The target is a bacterial transmembrane protein.

Target sequence: MNAMENVLTFWFEESAPKQWFEKSAKFDSIVTQRFAGIMERAAKGELAYWRVSIRGRLAEIIILDQFSRNIWRDTPKAFAQDNMALVLAQEAIKQTDYNLLTLSQRKFILMPFMHSESSFIHQQAVELFRGLGDDSTLNYEMQHKAIIDRFGRYPHRNEILRRQSTQDEITFLQQPNSSF

Starting binder sequence: SMSEEEREKDVAFDLAAAARLVASGFADDSEANLERILESYLDRGVSVETVRRIAAESEELGAIIRRALERVLRRR

Modelled complex:
């Protein structure tokens, strides 16, 4: 099985939704052990040849947007590929075969838009998530957009990125489990 | 079938994401939002047993989903 299919099989078949949303050192270790090498290639842009298919585009986006967060949890590197993942997602949604993906797969194509700290990007993101036809996931994006509308950034990233928090952000961060 | 499995994965994604918002304490109406999502899926024919199975697969988020489900069921 080629590396692209290994990524997709791992994420959509070997992993369950609980592993997508719950923090787990064990899960992070598995991702690191199996995929740290391909992550390094993705970060250098060496996987452009995957983009001939929507499945390859999805796999590259998952590496850059999701695996980076597992491998580099609680470090600046967790976010370092967000702009590349976003640009790739912007191209992926233009492909005619984007609509052949399952709903879960399309949600992960769109996750880089949700992870953006740009209010401009979130204006587009709301409509893209609305187009999925899933009210729950649209509301999830709207809650993320509300944070960006309020602060211009995600306050939970401030300590990791060595950004000084404003008082309003400090108050927000005192809520339980405010990290995303 | 693949269609049923795909549907259950989509339900699990939505419930886990909504439960993540509840766990964060981020939004004042996050519990009401999770309950609204649950009511919508039940109305569209997703079984109570399917929701319970999804909740059982997760620890923290599963407890949140289960509590919301019990509140929804008491109102129906």
């Amino acid at each position: 099985m080629n590396a692209m299919e290994n990524v997709l099989t791992f994420w959509f078949e070997e992993s369950a939704p609980k592993q997508w949303f719950e923090k787990s050192a064990k899960f992070d270790s598995i991702v690191t052990q199996r995929f740290a090498g391909i992550m390094e290639r993705a970060a250098k842009g060496e996987l452009a040849y995957w983009r001939v298919s929507i499945r390859g585009r999805l796999a590259e986006i998952i590496i850059l947007d999701q695996f980076s967060r597992n491998i580099w949890r609680d470090t600046p590197k967790a976010f370092a590929q967000d702009n590349m993942a976003l640009v790739l997602a912007q191209e992926a949604i233009k492909q005619t075969d984007y609509n052949l993906l399952t709903l879960s797969q399309r949600k992960f194509i769109l996750m880089p838009f949700m992870h953006s700290e740009s209010s401009f990007i979130h204006q587009q993101a709301v409509e893209l998530f609305r187009g999925l036809g899933d009210d729950s996931t649209l509301n999830y994006e709207m809650q993320h957009k509300a944070i960006i509308d309020r602060f211009g950034r995600y306050p939970h990233r401030n300590e990791i990125l060595r950004r000084q928090s404003t008082q309003d952000e400090i108050t927000f961060l005192q809520q339980p489990n405010s990290s995303f | 079938s693949m269609s049923e499995e795909e549907r259950e994965k989509d339900v699990a994604f939505d419930l886990a994401a909504a439960a993540r918002l509840v766990a964060s304490g981020f939004a004042d109406d996050s519990e009401a939002n999770l309950e609204r999502i649950l009511e919508s899926y039940l109305d569209r024919g997703v079984s109570v047993e399917t929701v319970r199975r999804i909740a059982a697969e997760s620890e923290e988020l599963g407890a949140i989903i289960r509590r919301a489900l019990e509140r929804v069921l008491r109102r129906r």

All structures and effects on binding described here are computed predictions, not measurements.

The first design carries A16F and scores far above the starting binder. On the binder's helix 1, alanine touches only the target's F21, whereas phenylalanine also lies against P17 and K18. The ring probably covers nonpolar surface that a methyl group leaves exposed. The pose shifts too: binder K9 reaches target W20, binder F13 reaches target M111, and binder F26 trades target F172 for H144. This design becomes the template, the best so far and the basis for further substitutions.

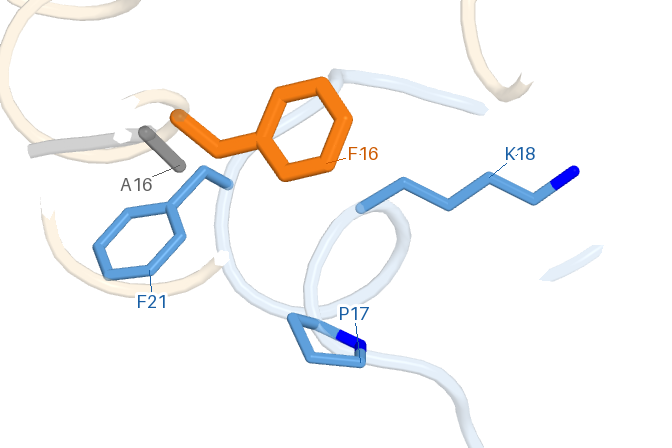
A16F beside target P17, K18 and F21, with the old side chain in gray, the new one in orange and target residues in blue. These views use one predicted model apiece and draw its polar contacts as dashes; a bond that most other predictions lack is treated as absent in the text.

With D14L/R20W, both on helix 1, predicted affinity falls. Binder D14 forms a salt bridge with target K107 and a hydrogen bond with target T137, while leucine merely rests against the target's S136 and T137. Tryptophan at position 20 replaces a hydrogen bond to the backbone of target F21 with packing. The lost polar bonds may outweigh any relief from nearby like charges, though neither substitution is tested alone.

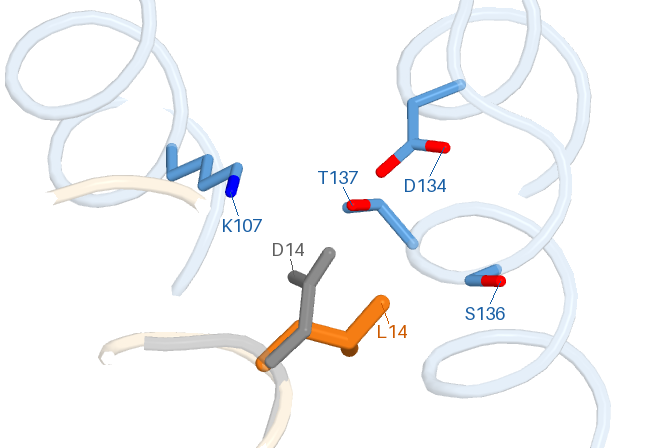
D14L with target K107, D134, S136 and T137.

S24R, further along helix 1, is predicted to be neutral. Serine only grazes target H156, and arginine only grazes target N177, which suggests a position at the edge of the interface with little to grip. The template keeps its serine.

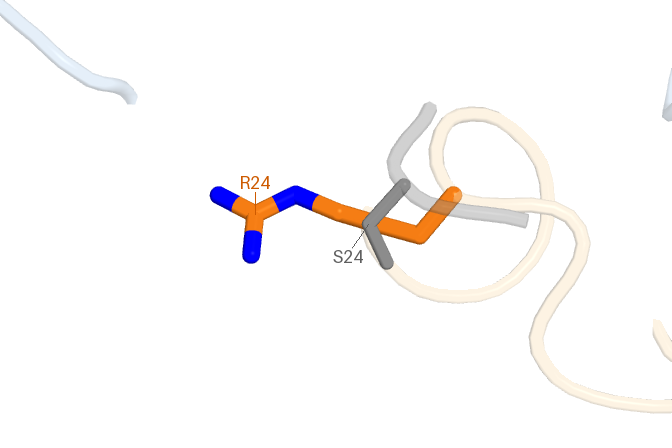
S24R, with no target residue near enough to be drawn.

A27I/N33R scores below the template. In the loop after helix 1, isoleucine makes fuller contact with target Q143 than alanine does. On helix 2, arginine lies against that same glutamine but lacks the hydrogen bond made by binder N33. Nearby, binder F26 leaves target H144 and meets F172 and L173. Either the missing bond or the rearranged loop contacts could be responsible, and neither substitution is kept.

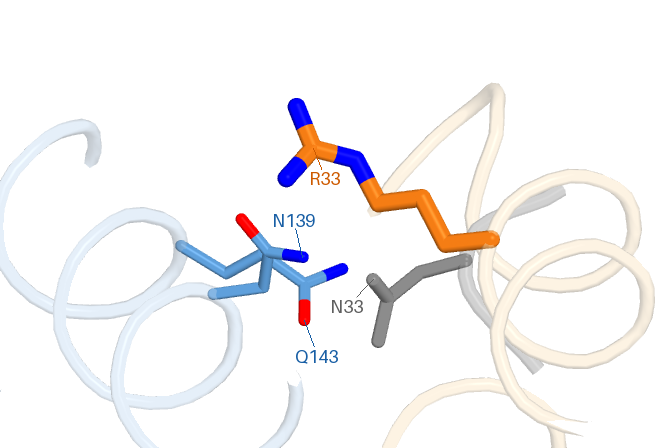
N33R with target N139 and Q143.

F26I, in the same loop, is predicted to be deleterious. Phenylalanine spreads across the target's Q143, H144, I147 and Y154, while isoleucine retains I147 and otherwise touches only H156. Hydrophobic character alone seems insufficient here, perhaps because a short, branched side chain cannot span the patch as a ring does.

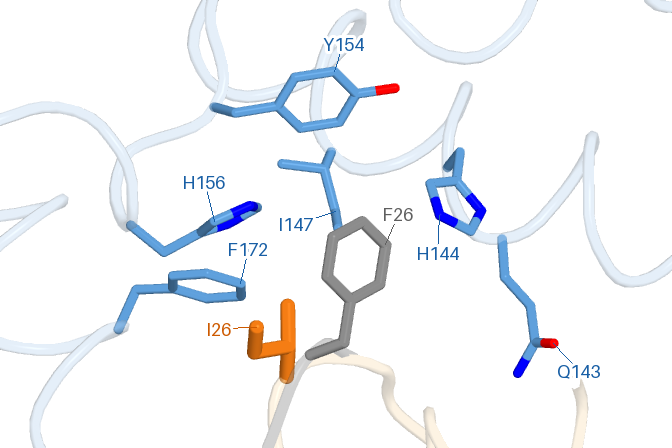
F26I among target Q143, H144, I147, Y154, H156 and F172.

For F16I, predicted affinity is far lower than the template's. Isoleucine touches the same target residues as phenylalanine, P17, K18 and F21, so its partners do not explain the size of the drop. A flat ring may simply fit them more closely. The binder's L61 also loses its contact with target F21, hinting at looser packing around that residue.

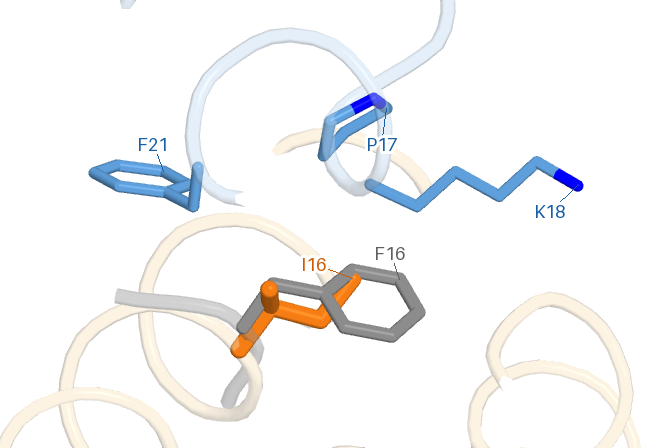
F16I beside target P17, K18 and F21.

The predicted effect of F16D is strongly negative. No reliable binding arrangement emerges, so there are no new contacts to compare. A likely reason is that aspartate removes the ring from target P17, K18 and F21 and brings a charge that is costly to bury against nonpolar surface.

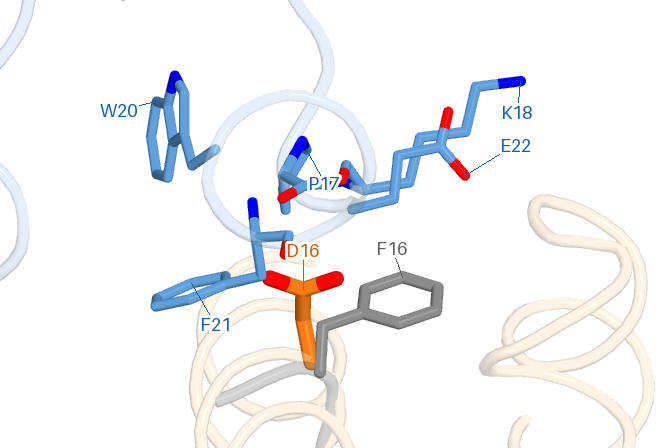
F16D laid onto the template's pose, with target P17, K18, W20, F21 and E22.

F13K/Y41F scores far below the template, and this design cannot be placed on the target with confidence. In the template, F13 on helix 1 nestles among the target's W20, F21, K107, F108 and M111, whereas Y41 on helix 2 has no consistent partner. Putting lysine into a largely hydrophobic site, beside another lysine, is the more plausible cause, although the paired change cannot establish that.

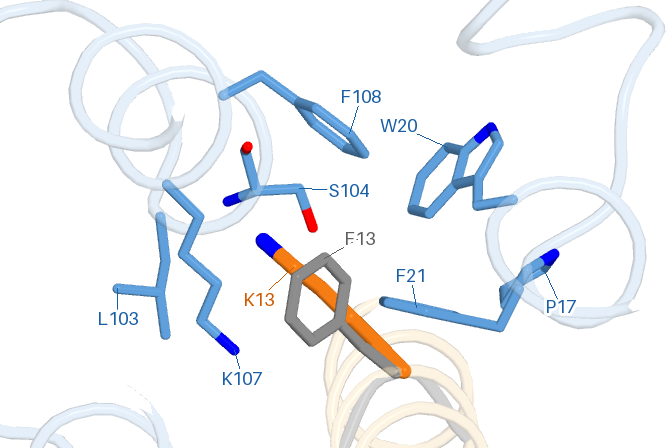
F13K laid onto the template's pose, with target residues including W20, F21, K107 and F108.

S24Q leaves predicted affinity about the same. Glutamine brushes target H156, as serine does, and extends to N177 without engaging it firmly. As with arginine, a longer polar side chain appears to offer nothing at this position, and the template is unchanged.

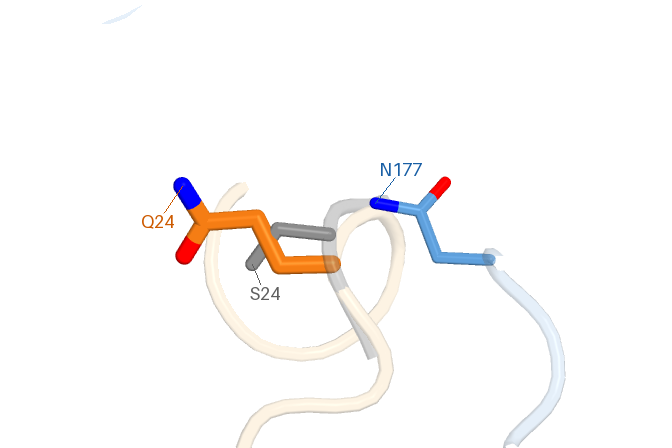
S24Q near target N177.

With F26S, predicted affinity is lower. Serine gives up the ring's contacts with target Q143, H144, I147 and Y154 and touches F180 instead. Binder A27 settles against target Q143, apparently without making up the loss. Together with the isoleucine result, this suggests that the loop needs a broad side chain here, and F26 stays.

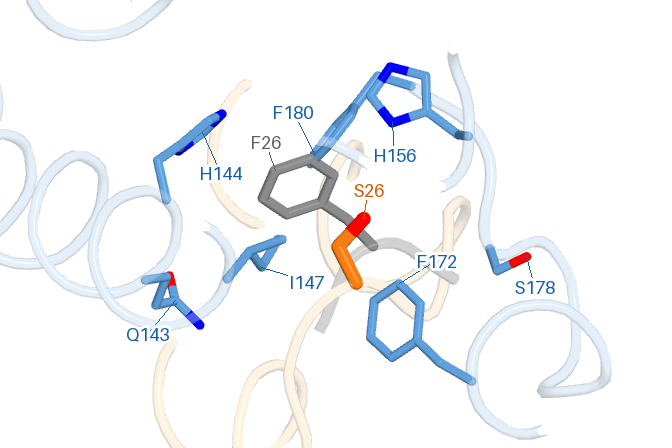
F26S with target residues including Q143, H144, I147 and F180.

I37V/S58T scores about level with the template. On helix 2, valine preserves isoleucine's contact with target S136. In the loop after helix 3, threonine lies against target K18 and E22 but lacks serine's hydrogen bond to E22. These conservative substitutions may each matter little, or their effects may cancel. Neither is carried forward.

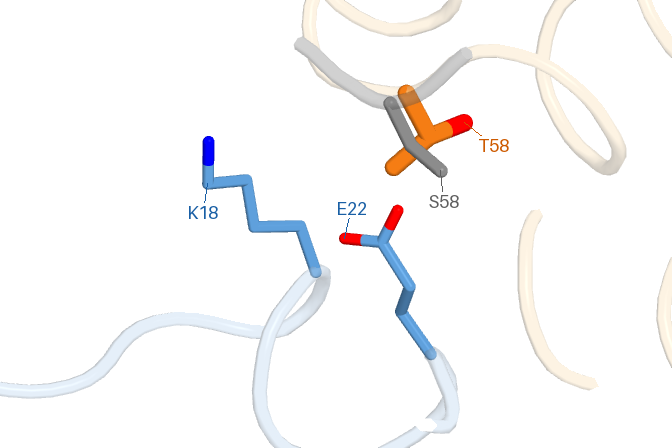
S58T beside target K18 and E22.

The predicted effect of D28S is neutral. From the loop after helix 1, aspartate and serine alike only skim target Q175. The negative charge therefore seems to contribute little to the interface, and the template retains D28.

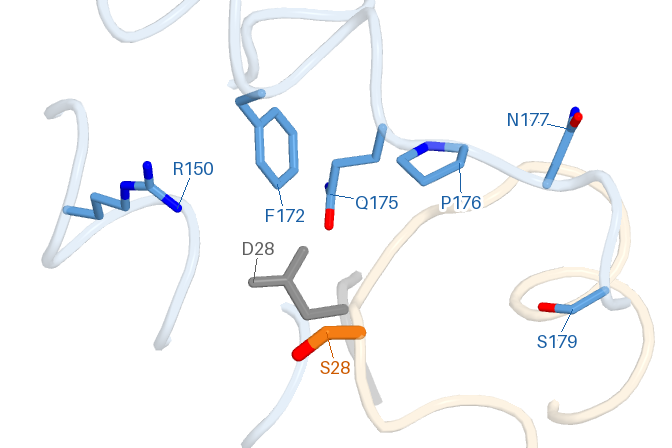
D28S with target R150, F172, Q175, P176, N177 and S179.

F16S is predicted to be strongly deleterious. Serine keeps contact with target F21 but no longer reaches P17 or K18, much like the original alanine. Binder E57 now leans on target K18, yet this does not rescue the design. Small, branched and charged residues all fall far short of phenylalanine here, supporting the idea that the ring's size and shape matter.

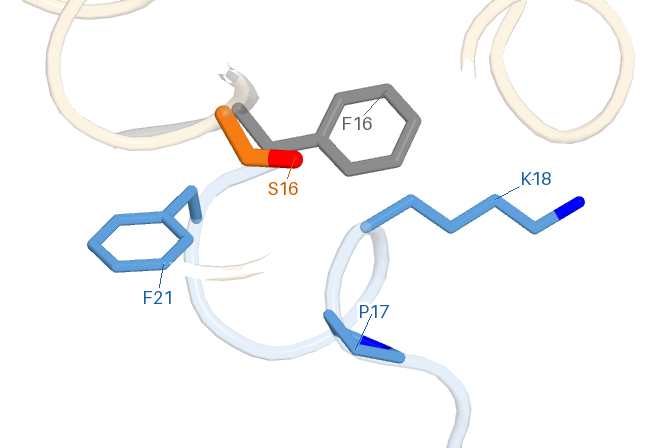
F16S beside target P17, K18 and F21.

With A12W/E57R, predicted affinity falls sharply, and the modelled complex is too uncertain to interpret. In the template, A12 on helix 1 sits against target P17, and the backbone of E57 on helix 3 forms a hydrogen bond with target K18. Tryptophan may be too bulky for the space, and arginine may repel the target's lysine. Either or both could account for the result.

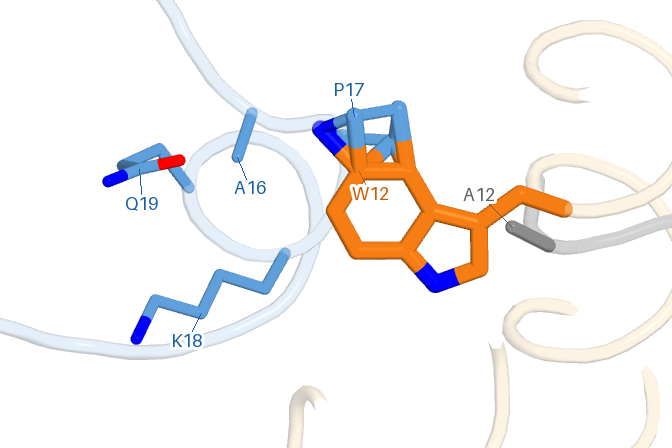
A12W laid onto the template's pose, with target A16, P17, K18 and Q19.

I37A is predicted to be beneficial. Isoleucine on helix 2 rests against target S136, which alanine scarcely reaches. Elsewhere, binder M2 gains contact with target L103 and binder D14 packs against target T137, while binder K9 and F13 lose touch with target W20 and M111, respectively. Removing bulk, more than valine does, may let helix 1 settle more favorably, though these mixed changes give no clear explanation. This design, carrying A16F/I37A, becomes the template.

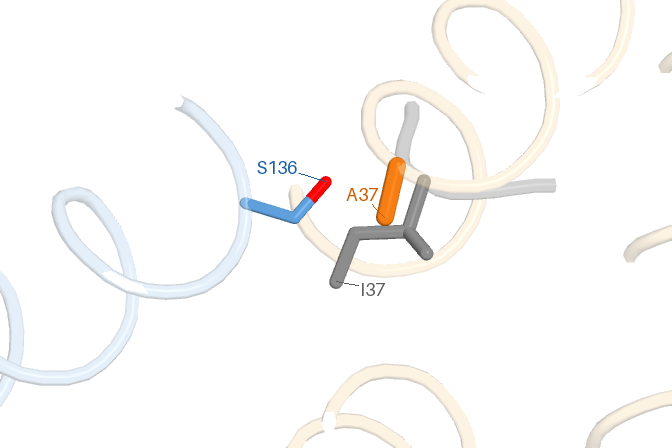
I37A next to target S136.

D10N/R20N, both on helix 1, scores above the new template. Asparagine at position 10 keeps aspartate's contact with target L103 and its hydrogen bond to the backbone of target S104. It loses the bond to that serine's side chain, and bonds to target K107 through its own side chain instead of its backbone. At position 20, asparagine still touches target F21 without arginine's backbone bond, and removes a positive charge from near target K23 and R73. Binder E6 also gains hydrogen bonds to target T102, L103 and S104. Reduced repulsion and the reorganized polar network may both help, but their shares cannot be separated. Both substitutions are kept.

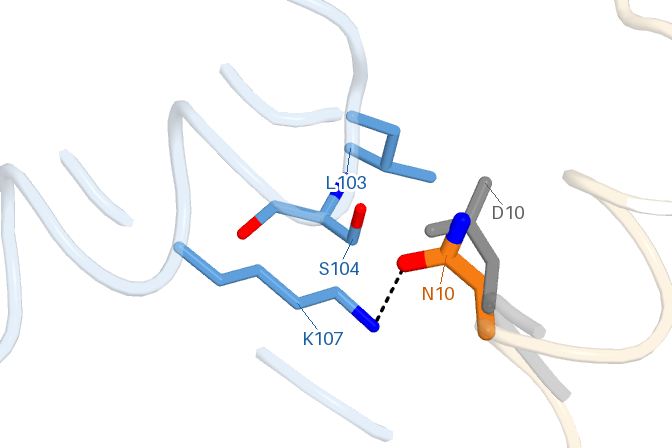
D10N with target L103, S104 and K107.

The best design overall carries D10N/A16F/R20N/I37A. It scores far above the starting binder, and its interface is predicted with confidence.

Final sequence: SMSEEEREKNVAFDLFAAANLVASGFADDSEANLERALESYLDRGVSVETVRRIAAESEELGAIIRRALERVLRRR

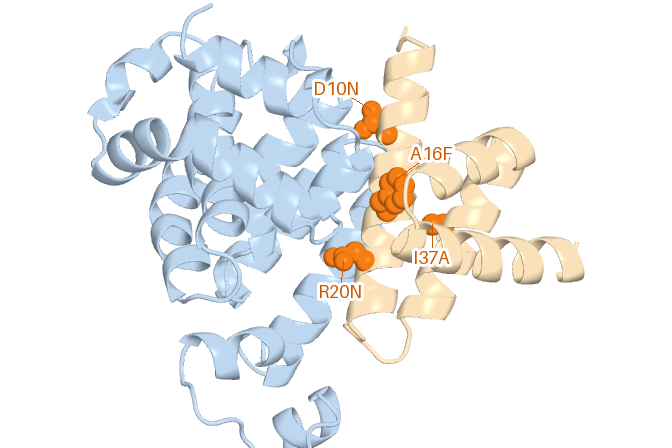
The final complex, with the target in pale blue, the binder in pale orange and the side chains of D10N/A16F/R20N/I37A as orange spheres.

Against this target, the predictions favor a binder that presents aromatic rings from helix 1 and the following loop. The clearest preference is for phenylalanine at position 16, against target P17, K18 and F21. Phenylalanine is also favored at position 26, across target Q143, H144, I147 and Y154. Binder F13 appears to be another anchor, among target W20, F21 and F108, although the evidence comes from a paired substitution.

Around these rings, the favored design keeps polar partners: binder D14 for target K107 and T137, and binder N33 for target N139 and Q143. Asparagines at positions 10 and 20 are favored as a pair, as is a small alanine at 37, while positions 24 and 58 and the acidic residue at 28 tolerate the changes tried without gain. The predictions argue against replacing the rings with smaller or charged residues. Less certainly, because those substitutions come in pairs, they also disfavor giving up the polar bonds at 14 and 33, or combining bulk at 12 with a positive charge at 57.